Mutating a minibinder against a cyanobacterial DUF928 protein

The starting design is a 70-residue minibinder: MEDDDELELFFDEDGRPYMRFGGITQEILPEFADLLEPRADQLNDEQALIIMVLAYILFVRRRRDDDDDD

Its target is a DUF928 domain-containing protein from Cyanophyceae: MNISCLALNAQNPITYIPPQQDKEKAQTSQSSATRGCHQNLTDVVTIIAPKDHVGQTTLAQPILFYSVARTMENKALLTIAEINGRSALVESEISLEQPGLKAFKMPTNVNFKTSTDYLWTITIICNQKRPSDNVEIQTILTRVPERTELKRQIEQALTLREKSQYSALSGLWYDTLYYLYNIDMDEAETTFQDLLETINIQVKKFFENSSSSK

The binder's second helix lies across a largely hydrophobic target surface that includes F65, W173, L177 and F192. Its third strand meets target L101, its first helix and the following loop run along target residues E189 to V203, and its first strand pairs with the target backbone around K204 to E208.

Every complex here is modelled, so structures and binding outcomes are predictions, not measurements. Mutations are always in the binder, and each variant is compared with its parent, the best design so far.

1. What does E37P+P38G+E46R do, given that E37 and P38 only graze the target, while E46 rests on target Y16 and W173 near the like-charged D52? Predicted binding is greatly reduced, and the parent stays. No reliable pose emerges. Proline and glycine may disturb the backbone where the first helix ends, but their effects cannot be separated from the charge reversal.

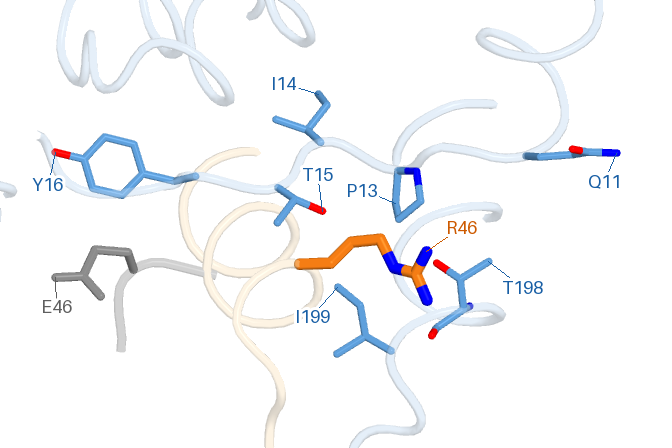
E46R is shown near target I14, Y16 and I199, with the old side chain gray, the new one orange and target residues blue. These views use one predicted model apiece and draw its polar contacts as dashes; the discussion ignores those that don't recur across predictions.

2. Loop residue R39 hydrogen-bonds to target N200 and the adjacent backbone, and I57 in the second helix touches target L180 and Y181. How does R39H+I57Y fare? It is predicted to bind more weakly and is dropped. Y57 contacts target Y181 and hydrogen-bonds to the I183 backbone, but H39 merely leans on target I201. The lost loop bonds or the extra bulk at 57 could be responsible.

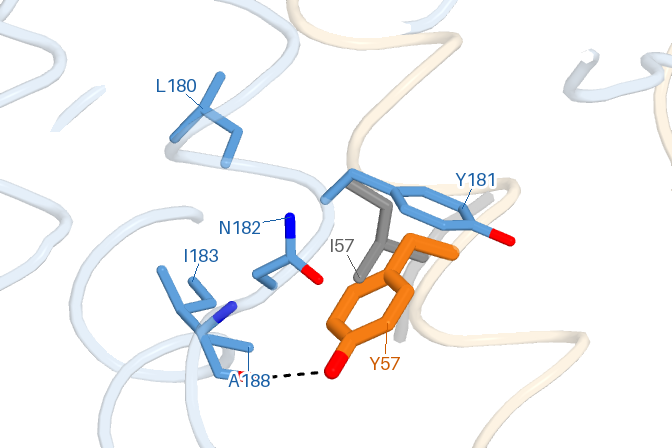
I57Y is shown with target L180, Y181 and I183.

3. Q47, in the second helix, hydrogen-bonds to the backbone of target I14 and Y16. What follows from Q47L? Predicted binding is essentially unchanged, so the parent stays. Leucine cannot form those bonds but settles against target I199, perhaps an even trade of polar for hydrophobic contact.

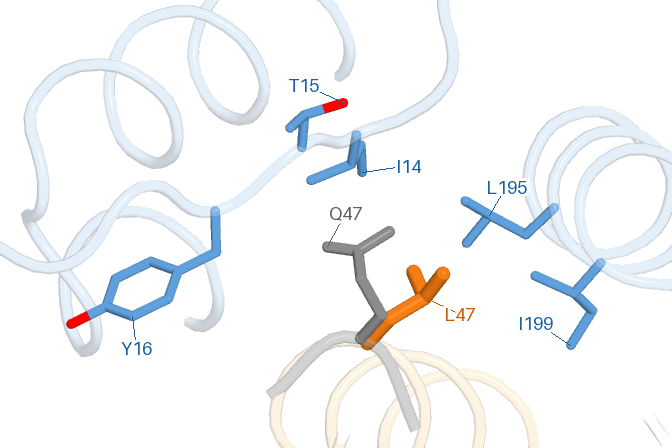
Q47L is shown with target I14, Y16 and I199.

4. What happens with E6P+F11M+E37D, where E6 forms a salt bridge with target K204, F11 pairs with the backbone of target F206 and E208, and E37 makes little contact? Predicted affinity is far lower, and the variant is discarded. Without a dependable pose the cause is uncertain, though proline cannot keep the salt bridge and may unsettle the nearby first strand.

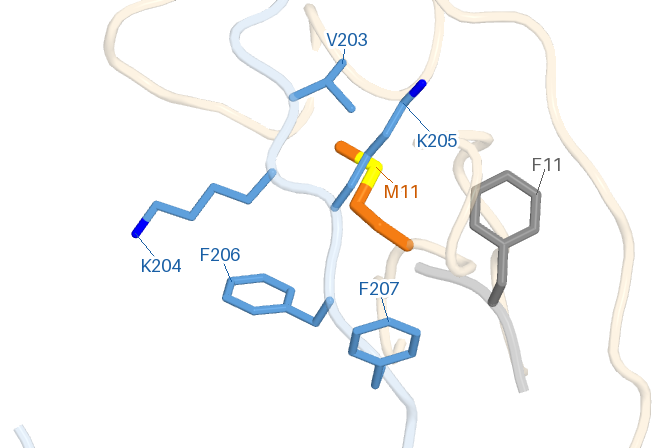
F11M is shown with target K204, K205 and F206.

5. T25, in the third strand, brushes target S67, G100 and L101, while Y56, in the second helix, lies against target F65 and L101 to A103. How does T25V+Y56W compare? It is predicted to bind more tightly and becomes the parent. W56 keeps those neighbors, adds target Y181, and moves a hydrogen bond from the target's A103 backbone to that of L101. V25 still makes little contact, so the larger ring is the likelier cause, though it is not tested alone.

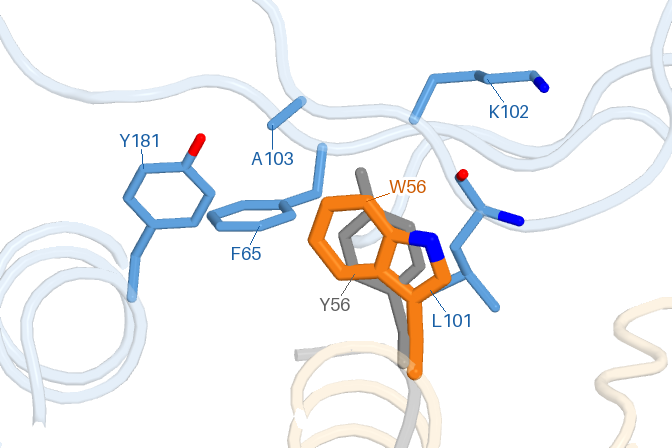
Y56W is shown with target F65, L101, A103 and Y181.

6. In the second helix, I51 touches target F192 and L195, and W56 spans target F65, L101 and Y181. What is the effect of I51R+W56L? The pair is predicted to be very harmful and is not kept. No trustworthy pose results. A charge among hydrophobic residues and the loss of the broad ring are both plausible costs.

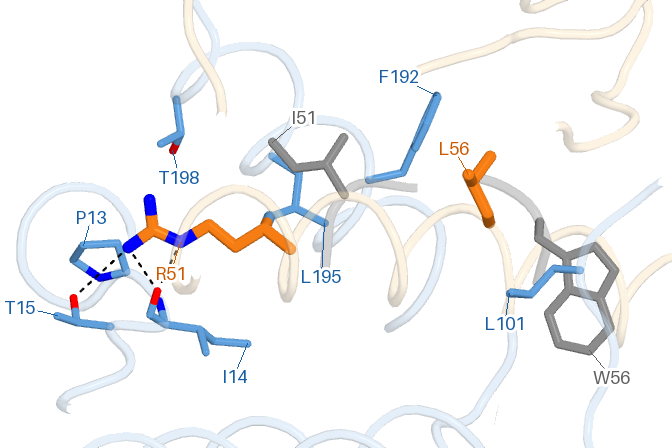
W56L and I51R are shown with target L101, F192 and L195.

7. How does F32V+W56Y+I57V perform, when F32 in the first helix touches target E189, F192 and Q193, W56 bonds to the target L101 backbone, and I57 meets target L180? It is expected to be a weaker binder, so the parent stands. V32 retains only target F192, Y56 lacks the hydrogen bond and contact with target K102 and A103, and V57 shifts to target Y181. The smaller side chains probably cover the surface less well.

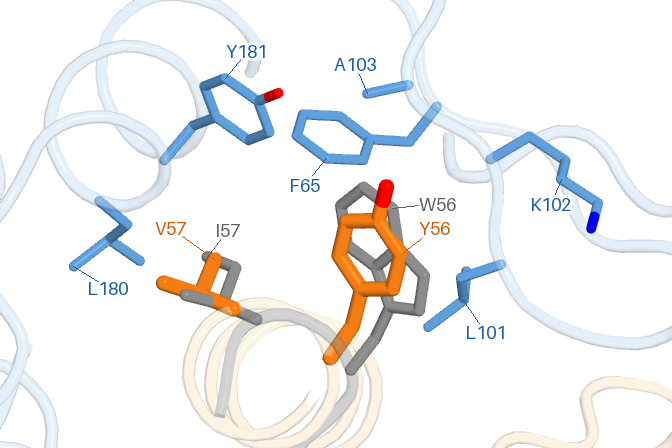
W56Y and I57V are shown with target F65, L101, L180 and Y181.

8. E37 grazes target N200, while in the second helix V53 sits against target F65 and L177, and R61 hydrogen-bonds to the backbone of target Y181 and I183. What does E37D+V53S+R61V bring? Predicted binding is sharply reduced, and the variant is set aside. Its pose is unresolved, but serine may suit the hydrophobic patch poorly, and valine's side chain cannot hydrogen-bond.

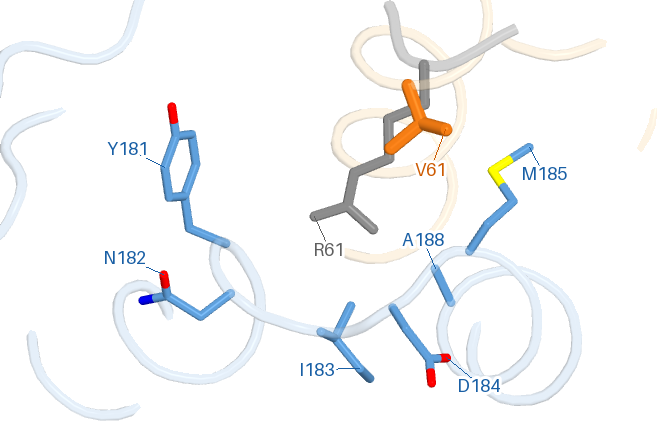
R61V is shown with target Y181, I183 and M185.

9. L43, in the loop before the second helix, rests on target I199. How does L43N affect binding? It is predicted to be harmful, and leucine stays. N43 finds no lasting contact, the pose shifts, and binder Q26 loses its hydrogen bond to target L101. This suggests that a hydrophobic side chain here helps position the whole binder.

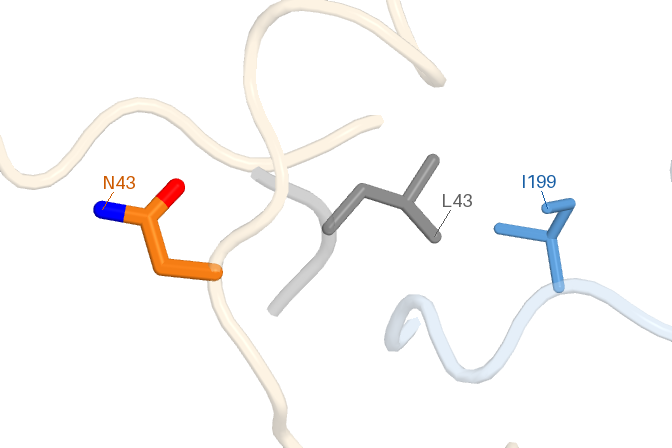
L43N is shown with target I199.

10. What comes of Q26H+F32I, given that Q26 in the third strand hydrogen-bonds to the target L101 backbone and F32 covers target E189, F192 and Q193? Predicted affinity is much lower, and the parent is retained. H26 touches target L101 without the bond, and I32 reaches only target F192. Either loss could matter.

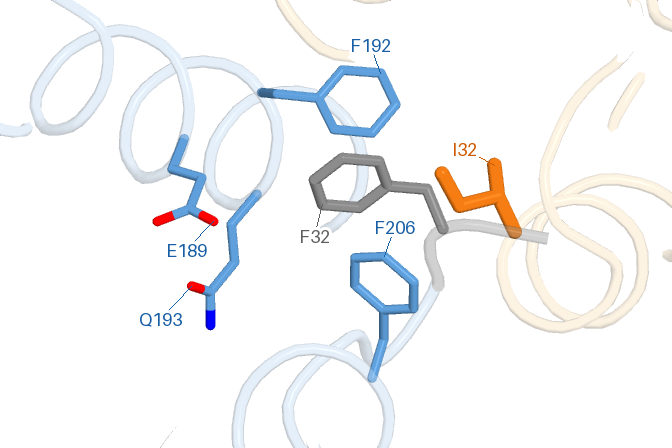
F32I is shown with target E189, F192 and Q193.

11. E46, early in the second helix, contacts target Y16 and W173 close to the acidic D52. What does E46A do? It is predicted to be harmless, with no real gain, and is not adopted. A46 keeps only target Y16. Relief from charge repulsion may offset the lost contact, or this side chain may simply contribute little.

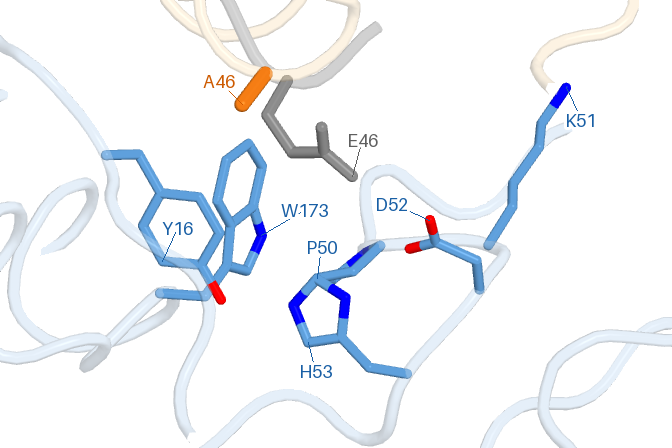
E46A is shown with target Y16, D52 and W173.

12. With Q26 bonded to the target L101 backbone and E37 scarcely reaching target N200, how does Q26Y+E37Q turn out? It is expected to be a far weaker binder and is dropped. There is no reliable pose to inspect. Tyrosine may be unable to reproduce glutamine's hydrogen bond, though a role for E37 cannot be excluded.

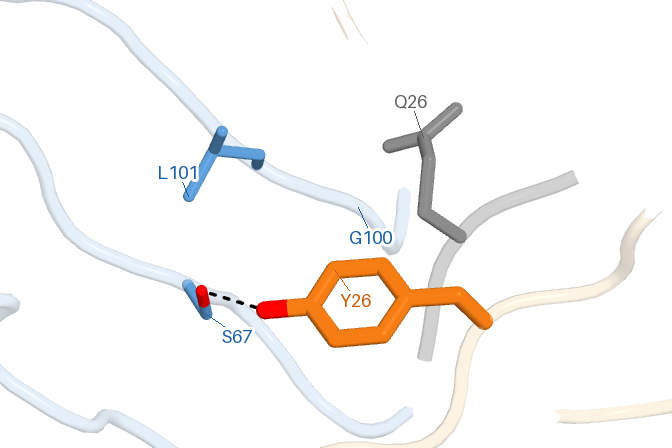
Q26Y is shown with target S67, G100 and L101.

13. L35, in the first helix, touches target L196, and W56 lies among target F65, L101 to A103 and Y181. What is the result of L35S+W56V? Predicted binding is reduced, so the parent remains. S35 makes a backbone hydrogen bond with target N200, but V56 holds only target L101. Valine is probably too small to span this site.

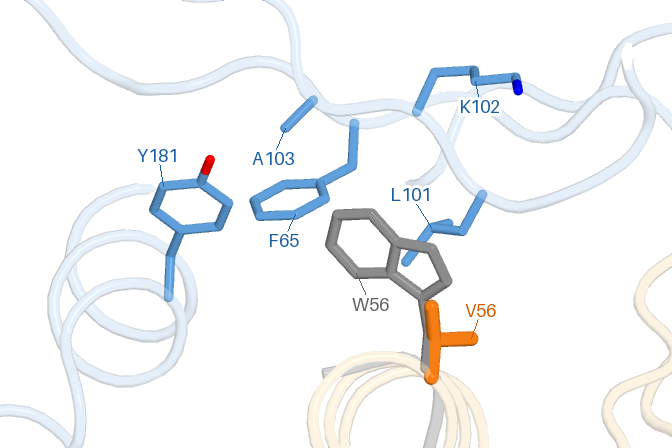
W56V is shown with target F65, L101 and Y181.

14. In the current parent, loop residue R39 has no persistent target contact. What does R39Y change? The mutation is predicted to be helpful and is carried forward. Y39 lies against target L196 and N200, so its ring probably gives the loop a packing surface that the flexible arginine was not providing.

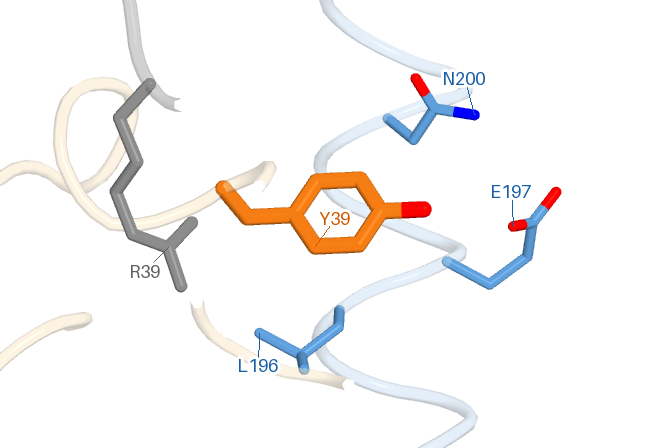
R39Y is shown with target L196, E197 and N200.

15. How does Q26L+L36A do, when Q26 both touches and hydrogen-bonds to target L101, and L36 in the first helix skims target F192 and L196? It is predicted to bind more weakly and is not kept. A36 remains marginal, and L26 contacts target L101 without the bond. As with histidine, contact alone seems a poor substitute for glutamine's amide, though L36A may contribute.

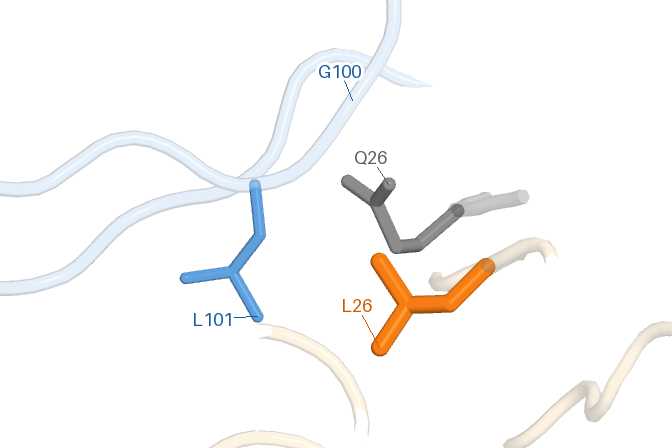
Q26L is shown with target G100 and L101.

16. Loop residue G22 has no stable contact, L35 now only brushes target F192, Q193 and L196, and L43 rests on target I199. What happens with G22R+L35Q+L43M? Predicted affinity is higher, making this the parent. R22 lies against target K51 despite their like charges, Q35 hydrogen-bonds to target Q193, and M43 preserves the hydrophobic contact with target I199. The new bond may help, but no single mutation can be credited.

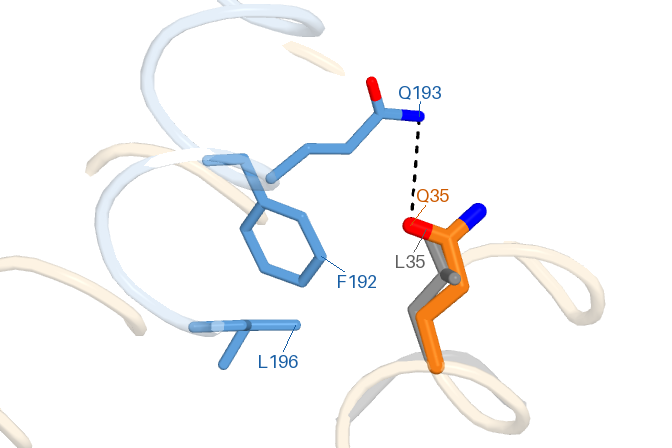
L35Q is shown with target F192, Q193 and L196.

17. R61 donates hydrogen bonds to the backbone of target Y181 and I183. How does R61Q compare? Predicted binding is about the same, and arginine stays. Q61 bonds to the backbone of target I183 and M185 and also rests on the latter, suggesting that hydrogen bonding matters more here than charge.

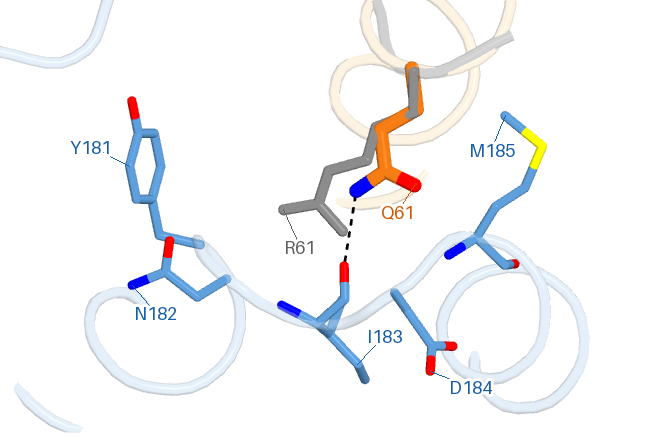
R61Q is shown with target Y181, I183 and M185.

18. In the second helix, M52 has no regular contact, L58 nestles among target M185, A188, E189 and F192, and R62 touches target M185. What does M52F+L58V+R62V do? It is predicted to bind far more weakly and is discarded. F52 gains target L101, but V58 keeps only target M185, which V62 hardly reaches. The short valines probably leave this patch uncovered, and they also tend to destabilize helices.

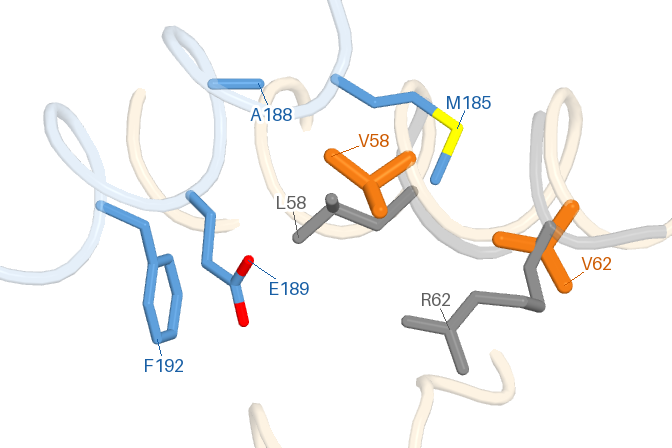
L58V and R62V are shown with target M185, A188, E189 and F192.

The best design is variant 16, which carries G22R+T25V+L35Q+R39Y+L43M+Y56W. It has a confidently modelled interface and is predicted to bind far more tightly than the start.

Its sequence is: MEDDDELELFFDEDGRPYMRFRGIVQEILPEFADQLEPYADQMNDEQALIIMVLAWILFVRRRRDDDDDD

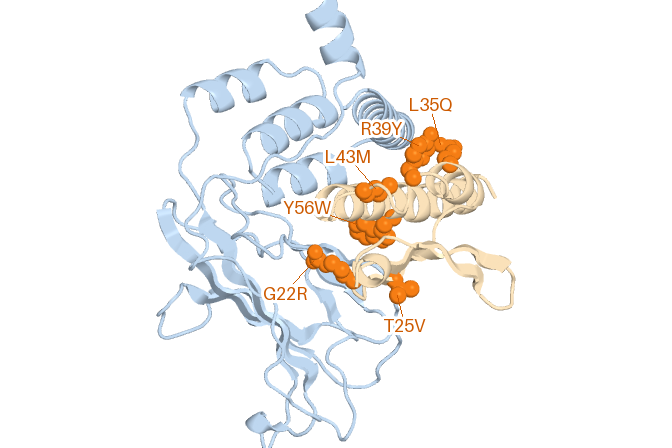
The final complex is shown with the target pale blue, the binder pale orange and side chains that differ from the start as orange spheres.

The predictions favor a binder whose second helix presents a hydrophobic face, with L49, I50, I51, V53, L54 and L58 covering the target around W173, L177 and F192. The clearest side-chain preferences, from single mutations, are tyrosine at 39 against target L196 and N200, and a hydrophobic residue at 43 against target I199. Combined mutations point less directly to tryptophan at 56 between target F65, L101 and Y181, phenylalanine at 32 on target F192, and glutamines at 26 and 35 bonding to the target's L101 backbone and Q193. Binder position 46 tolerates alanine, 47 leucine, and 61 another hydrogen-bond donor, glutamine.

The predictions disfavor variants that shrink binder residues 32, 56 or 58, put charged or polar groups at 51 or 53, or give up the hydrogen bond at 26. Binder E37 also merits caution: every variant altering it is predicted to be much weaker, although each carries other mutations and its slight contacts offer no explanation.